The starting design is a nanobody that sits against guanylate kinase from Eubacteriales, making most of its contacts through its second and third binding loops, CDR2 and CDR3. Structures and outcomes alike are computed predictions here, not laboratory measurements.

Target sequence: MSEARKGMLLVISGASGTGKGTVIKELMAHDDSLVFSVSATTRSPRPGEENGREYYFISEEEFARRVENDEFIEYAPVFAHHYGTLRSEVSRRLAQGQNVVLDINVQGAEQVIAREKDCVSIFILPPSMSELHRRLEGRGTESPEQIAMRQKIAVREIALKNHYRYNVINDDVAACAARIAGIIEAERYNTARYTVEIPE

Starting nanobody: QVQLVESGGGLVQAGGSLRLSCVVSGSITSPGTMGWYRQAPGKQRELVAAINYLGLTKYVDSVKGRFTISKDNAKKTVYLQMNSLKPEDTADYFCNLIAGPPRAARVWGQGTQVTVSS

A model of the two together, with the target as the first chain:
């Protein structure tokens, strides 16, 4: 029996305040097959950052040239700079059988879902809107007006949940990560990426 | 094509206020981030404030609490309210747009001079 398995492109998103970063950290702590894509950015490296490690640091002109050549799976402006996921970076890792995690905002995730039909897309939800509000309040130094704006944005982001192949509630970080791990395990057998030849 | 036209600069005494305006004209193909940058003579252009299409804002520490960026989508205008002005705020102020898909575009205005006298 011969088996071949391509890596999967995982899009994990969620509204602000859903604990996405914590869930992804937990998930990756228990699965060495998962890797992050190294994004390109137009910002300058901070002290201690290395090109090709935290980011590929490129000029605005180079970023624009790569957009024109369709070299990004997704990209977005983030305040003063552009950030994007290079198609070549993802393709290389998938060809090596690695499972590439895109930890991106809803704006980037919508681009990937529209363009990469074989991606495994997961949206992390809060257990309730009141719990989301409570989590946003607990972030610290923001004014009531800023918290209200973030909740309004989060409601808009949650309205897109059905664009994703999977929704997962984060009521407990370890349980949420375990549910995502189960989705990943099932997707390892998806025939888009899994080829089996039965011997005669 | 997108054009940005700034106005509202001028001469003001320290402690005073100014409101800068940036009118966006032309075809806007995607939501983006609008911002204000400044450049003093002999210095590099620096970000002052930014506002994204969702209304989230960011400020450089030196202006926090004194400057407020806002927008009026109906008028296609971004504002920078500058209060408690200091001589070190003297600079050319430039409006900027960073656009997302389908283009990675950064568009600059022509700038408006702010001079704060001591």
């Amino acid at each position: 029996m011969s088996e071949a398995r391509k890596g999967m492109l995982l899009v994990i998103s969620g509204a602000s305040g859903t604990g996405k970063g914590t869930v992804i950290k937990e998930l990756m702590a228990h699965d060495d097959s998962l890797v992050f894509s190294v994004s390109a950015t137009t910002r300058s490296p901070r002290p201690g950052e290395e090109n090709g490690r935290e980011y590929y640091f490129i000029s605005e002109e180079e970023f624009a040239r790569r957009v024109e050549n369709d070299e990004f799976i997704e990209y977005a402006p983030v305040f003063a700079h552009h950030y994007g996921t290079l198609r070549s970076e993802v393709s290389r890792r998938l060809a090596q059988g690695q499972n590439v995690v895109l930890d991106i905002n809803v704006q980037g995730a919508e681009q990937v879902i529209a363009r990469e039909k074989d991606c495994v897309s997961i949206f992390i939800l809060p257990p309730s809107m009141s719990e989301l509000h409570r989590r946003l309040e607990g972030r610290g130094t923001e004014s009531p007006e800023q918290i209200a704006m973030r909740q309004k944005i989060a409601v808009r982001e949650i309205a897109l949940k059905n664009h994703y192949r999977y929704n997962v509630i984060n009521d407990d970080v370890a349980a949420c990560a375990a549910r995502i791990a189960g989705i990943i395990e099932a997707e390892r057998y998806n025939t888009a990426r899994y080829t089996v030849e039965i011997p005669e | 094509q997108v054009q940005l036209v700034e106005s509202g600069g001028g001469l003001v005494q320290a402690g005073g206020s100014l409101r800068l305006s940036c009118v966006v004209s032309g075809s806007i193909t995607s939501p983006g981030t609008m911002g204000w940058y400044r450049q003093a003579p002999g210095k590099q252009r620096e970000l002052v404030a930014a506002i994204n299409y969702l209304g989230l804002t960011k400020y450089v520490d030196s202006v926090k609490g004194r400057f407020t960026i806002s927008k009026d989508n109906a008028k296609k205008t971004v504002y920078l309210q500058m209060n408690s002005l200091k001589p070190e705020d003297t600079a050319d102020y430039f409006c900027n747009l960073i656009a997302g898909p389908p283009r990675a575009a950064r568009v600059w205005g022509q700038g408006t001079q702010v001079t704060v006298s001591s």

Residues are numbered sequentially along each chain, without an antibody numbering scheme. At the centre of the site is a target loop bearing Phe79 and Ala80. The binder's Thr33, Leu56 and Lys58 gather around the phenylalanine, while its framework Leu47 rests on the alanine. To one side, binder Leu54 and Leu56 meet Ile153 on a target helix, with Leu56 also reaching Arg150.

CDR3 covers the neighbouring strands. Its Ile98 lies against target Pro77, His81 and His82, and its Pro101 against Tyr75. Backbone hydrogen bonds join binder Ala99 to target His82, and binder Pro102 and Arg103 to target Tyr75. Further along the loop, Ala104 nestles among the target's Phe63, Val67 and His82, and Arg106 forms a salt bridge with its Glu60.

Each candidate is made from the best design so far, the incumbent, and compared with it.

## Candidate 1: position 52

Against the incumbent, mutating asparagine 52 to leucine likely ties on predicted binding. In CDR2, Asn52 only grazes the target's Phe79, whereas leucine settles against the ring. A hydrocarbon side chain is a natural partner for phenylalanine, but the closer contact brings no evident advantage, and asparagine stays.

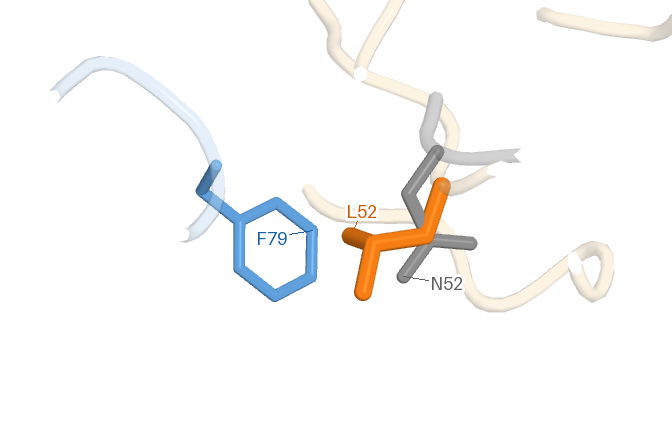
Asparagine 52 to leucine beside target Phe79, with the old side chain in gray, the new one in orange and the target in blue. These views use one predicted model apiece and draw its polar contacts as dashes; only those that persist from model to model count as bonds in the text.

## Candidate 2: position 106

The arginine 106 to valine variant is predicted to bind no differently from the incumbent. This CDR3 arginine pairs with target Glu60 and donates a hydrogen bond to the backbone of Ala80. Valine can do neither and simply leans on Glu60. The polar contacts may repay little more than the cost of stripping water from charged groups. Arginine is retained.

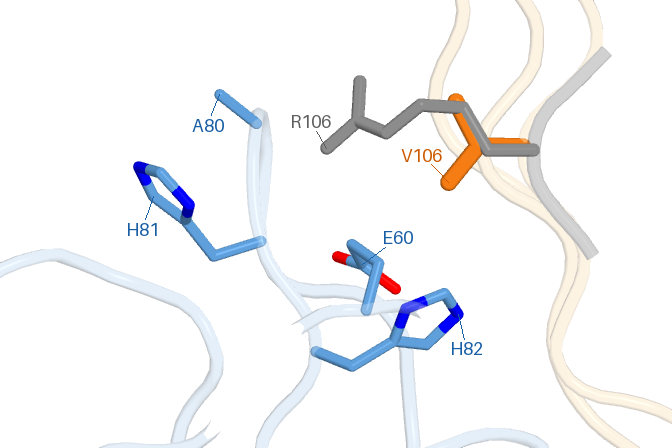
Arginine 106 to valine, with target Glu60, Ala80, His81 and His82.

## Candidate 3: position 101

Introduced into the binder, proline 101 to methionine compromises the predicted affinity. Pro101 holds its ring against target Tyr75, while the methionine cannot be placed reliably. Proline also restricts its own backbone, so a flexible replacement may loosen CDR3, though the uncertain structure leaves this a conjecture. The mutation is dropped.

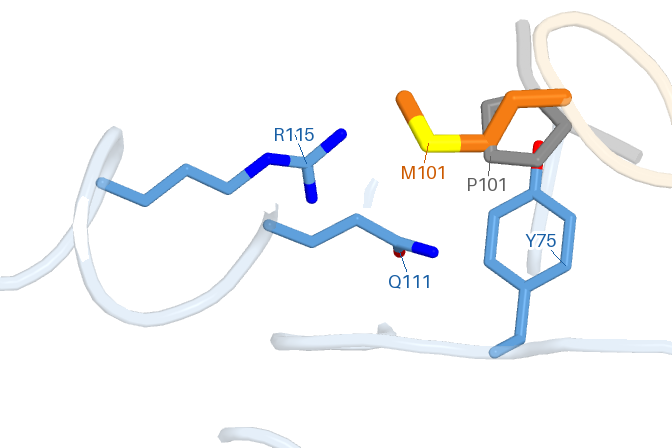
Proline 101 to methionine, with target Tyr75, Gln111 and Arg115.

## Candidate 4: position 101 again

The proline 101 to threonine variant is expected to bind the target less well than the incumbent. Again, a defined contact with target Tyr75 gives way to an uncertain arrangement. Since a short polar side chain and a long nonpolar one both fall behind, the proline ring itself is plausibly what matters. Pro101 remains.

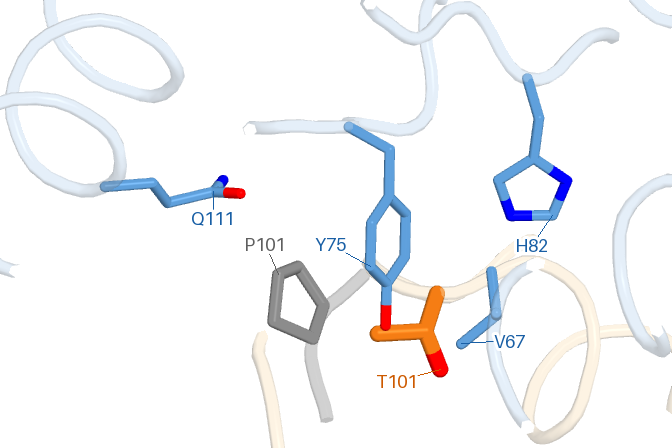
Proline 101 to threonine, laid onto the earlier design's pose, with target Val67, Tyr75, His82 and Gln111.

## Candidate 5: position 100

The computed effect of glycine 100 to serine is to weaken binding. Gly100, in CDR3, skims the target's Tyr75 and Pro77, and no dependable placement emerges for serine. Glycine fits tight spaces and permits backbone angles that other residues resist, and either property might be needed just ahead of the paired prolines. Glycine is kept.

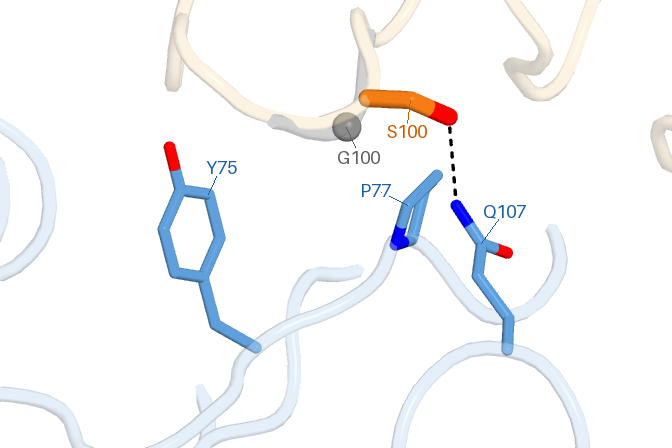
Glycine 100 to serine, with target Tyr75, Pro77 and Gln107.

## Candidate 6: position 104

The binder with alanine 104 to glycine matches the incumbent in modelled binding. Without its methyl group, this CDR3 residue gives up packing against target Phe63, Val67 and His82 and makes a backbone hydrogen bond to His82 instead. Nearby, binder Pro101 gains contact with target Gln111, while binder Arg103 loses its bond to Tyr75. Gains and losses appear to cancel, and alanine stays.

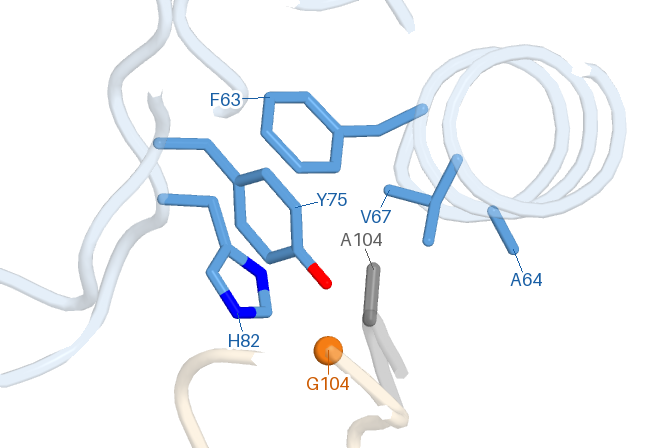
Alanine 104 to glycine, with target Phe63, Ala64, Val67, Tyr75 and His82.

## Candidate 7: positions 31 and 103

Together, proline 31 to isoleucine and arginine 103 to lysine likely beat the incumbent on predicted binding. Position 31, in CDR1, has no lasting contact with the target in either form. In CDR3, lysine preserves both the positive charge and the backbone hydrogen bond to target Tyr75. Elsewhere, binder Ile98 loses touch with target Pro77. These contacts do not explain the gain, and neither mutation can be credited alone. Both pass into the new incumbent.

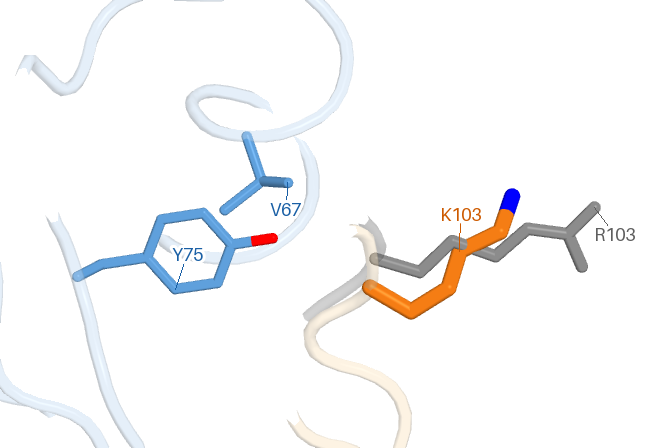
Arginine 103 to lysine, with target Val67 and Tyr75.

## Candidate 8: position 56

The leucine 56 to tyrosine variant is predicted to be a weaker binder than the incumbent. Either side chain extends from CDR2 onto Arg150 and Ile153 of the target helix. With tyrosine, binder Ile98 also regains target Pro77, and binder Pro101 reaches Gln111, so no missing contact accounts for the result. A rigid ring with a hydroxyl may fit this surface less comfortably than leucine, which is retained.

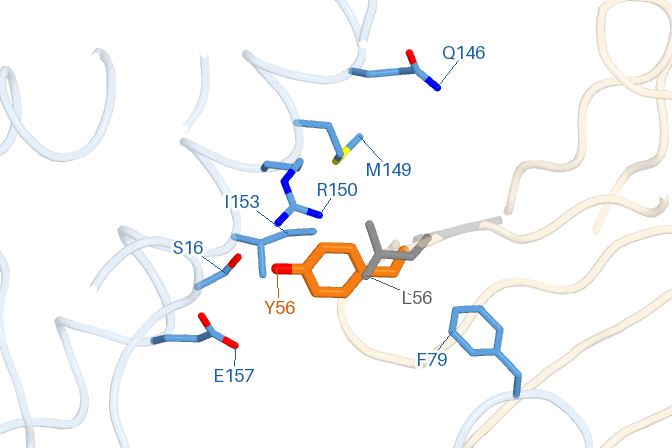
Leucine 56 to tyrosine, with target residues including Phe79, Met149, Arg150 and Ile153.

## Candidate 9: position 103

Introducing lysine 103 to serine improves the predicted affinity. The backbone hydrogen bond to target Tyr75 persists, although the binder's neighbouring Ala104 no longer rests on target His82. A main-chain bond has no need of a long, charged side chain, and shedding one may reduce the cost of ordering CDR3 or ease an unfavourable charge interaction. Ser103 joins Ile31 in the incumbent.

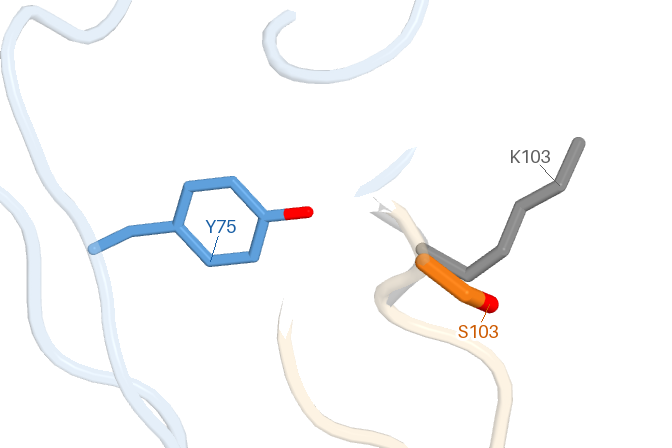
Lysine 103 to serine beside target Tyr75.

## Candidate 10: position 98

The isoleucine 98 to valine variant is expected to bind about as well as the incumbent. At the base of CDR3, Ile98 now lies against target Ala80 and His82, and valine keeps the same partners. Both side chains are nonpolar and branch close to the backbone, so the extra carbon of isoleucine seems dispensable. The incumbent is unchanged.

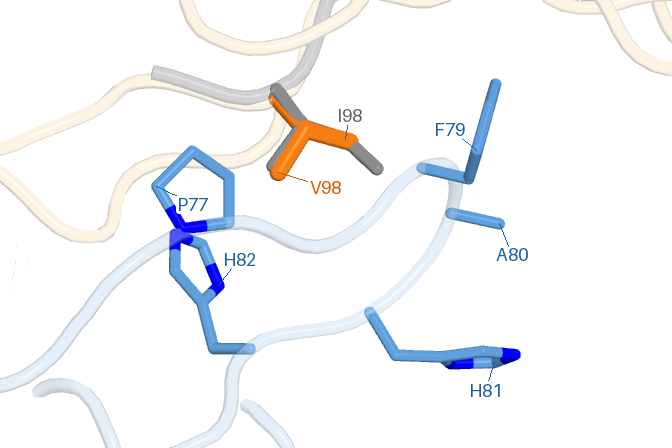
Isoleucine 98 to valine, with target Pro77, Phe79, Ala80, His81 and His82.

## Candidate 11: position 104 again

The modelled effect of alanine 104 to leucine is weaker binding. In the incumbent, the alanine touches target Val67, whereas leucine spreads over Phe63, Ala64, Val67, Tyr75 and His82. Binder Ile98 also picks up target Pro77, and binder Pro101 meets Ala76 and Pro77.

In exchange, the backbone hydrogen bonds from binder Ala99 to target His82 and from binder Ser103 to target Tyr75 disappear, as does the packing of binder Arg106 against Glu60. The larger side chain seems to wedge CDR3 out of its hydrogen-bonding alignment, a problem of bulk that glycine does not raise. Alanine is kept.

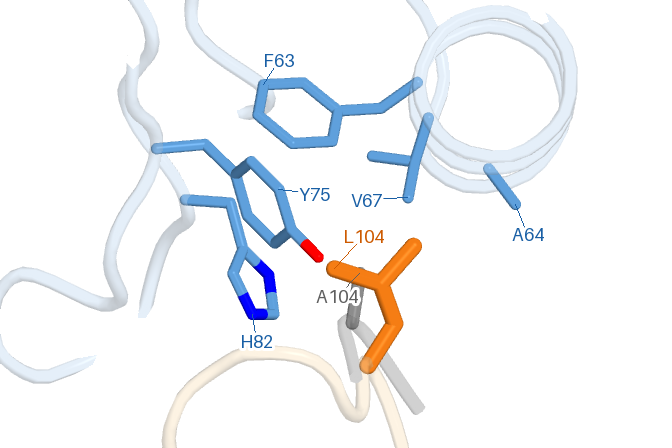
Alanine 104 to leucine, with target Phe63, Ala64, Val67, Tyr75 and His82.

## Candidate 12: position 98 again

The binder with isoleucine 98 to phenylalanine underperforms the incumbent in predicted binding. The ring keeps the contacts with target Ala80 and His82 and adds Pro77 and His81. Given that valine is tolerated, the likely reading is that this space suits a compact, branched side chain, and that an aromatic ring reaches further at the price of crowding. Isoleucine stays.

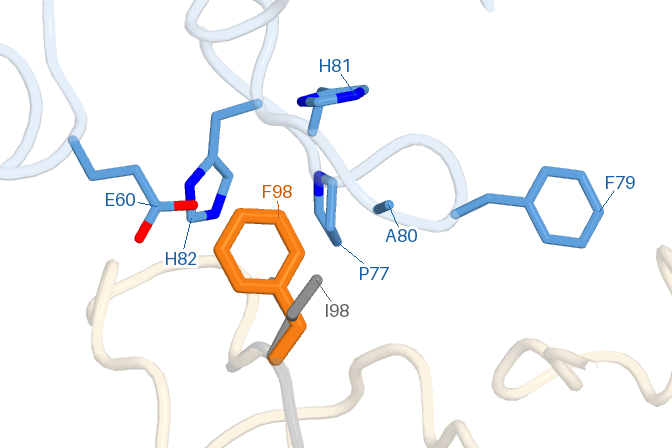
Isoleucine 98 to phenylalanine, with target residues including Pro77, Ala80, His81 and His82.

## Candidate 13: position 54

Against the incumbent, leucine 54 to glutamine likely wins on computed binding. This CDR2 residue lies against target Ile153 before and after, so the contacts offer no direct explanation. Glutamine may keep its methylene groups on the isoleucine while its amide better suits the surrounding water and a helix that also carries charged residues such as Glu157. Gln54 is carried forward with Ile31 and Ser103.

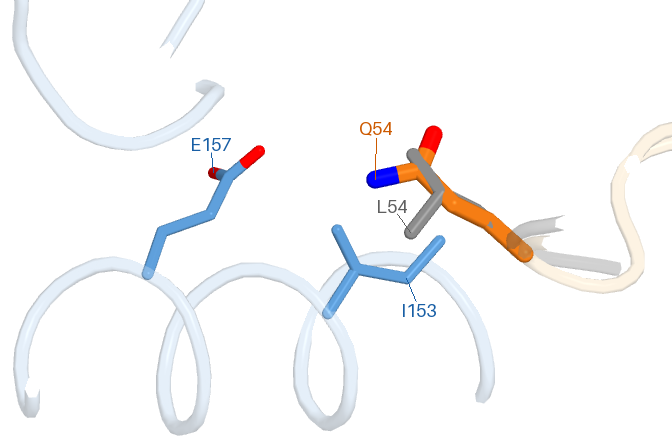
Leucine 54 to glutamine, with target Ile153 and Glu157.

## Candidate 14: position 50

The alanine 50 to arginine variant is predicted to be a far weaker binder than the incumbent. Ala50, at the start of CDR2, makes only glancing contact with target Phe79. Arginine presses on both Phe79 and Ala80, and binder Lys58 loses its hold on Phe79, although binder Ala104 recovers target His82. A long, charged side chain probably intrudes on the space that receives this nonpolar loop, with no counter-charge among its contacts. The mutation is discarded.

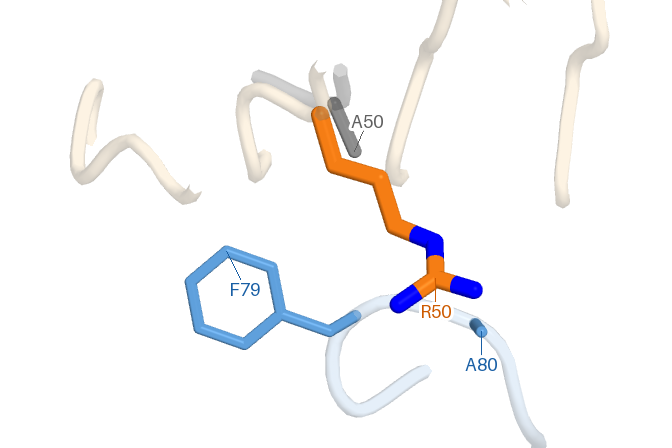
Alanine 50 to arginine, with target Phe79 and Ala80.

## Candidate 15: positions 55 and 103

Introduced together, glycine 55 to asparagine and serine 103 to aspartate leave the predicted affinity about the same. In CDR2, asparagine turns a faint brush with target Met149 into a packing contact. In CDR3, aspartate maintains the backbone hydrogen bond to target Tyr75, and binder Ile98 gains contact with target His82. The mutations may each be neutral or may offset one another, and neither is adopted.

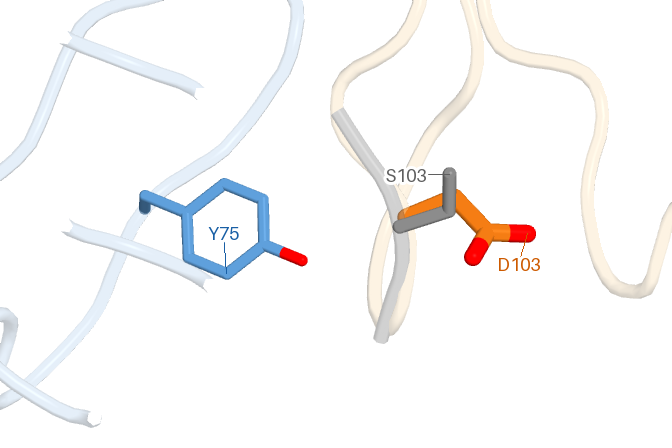
Serine 103 to aspartate beside target Tyr75.

## The resulting design

The best design overall is candidate 13: QVQLVESGGGLVQAGGSLRLSCVVSGSITSIGTMGWYRQAPGKQRELVAAINYQGLTKYVDSVKGRFTISKDNAKKTVYLQMNSLKPEDTADYFCNLIAGPPSAARVWGQGTQVTVSS

It differs from the start by proline 31 to isoleucine, leucine 54 to glutamine and arginine 103 to serine. It is predicted to bind far better than the starting nanobody, with moderate confidence in the modelled interface.

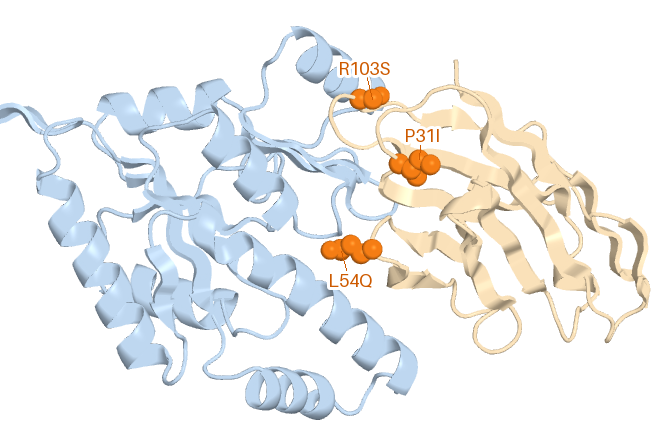
The whole final complex, with the target in pale blue, the binder in pale orange and the side chains that differ from the start as orange spheres.

## What the target asks of a binder

The predictions favour a binder that cradles the target's Phe79 loop without crowding it. In the final model, binder Thr33, Asn52 and Lys58 surround Phe79, Thr33 also hydrogen-bonds to its backbone, and Ile98 rests on the adjacent Ala80. Position 98 is best served by a compact aliphatic residue, isoleucine or valine, and at position 50 a small alanine is strongly preferred to arginine.

They also favour a CDR3 shaped to make backbone hydrogen bonds with target Tyr75 and His82, through binder positions 99, 102 and 103. That means keeping Gly100 and Pro101, choosing serine over lysine at 103, and holding 104 to alanine or glycine. Along the target helix bearing Ile153, the preferred binder residues are glutamine at 54 and leucine at 56. Positions 52 and 106 appear more forgiving, each accepting the nonpolar replacement tried.

The changes to avoid are bulk and charge at 50, an aromatic ring at 56 or 98, a large side chain at 104, and loss of the glycine and proline at 100 and 101. On this surface, a larger side chain often touches more of the target and still lowers the predicted affinity.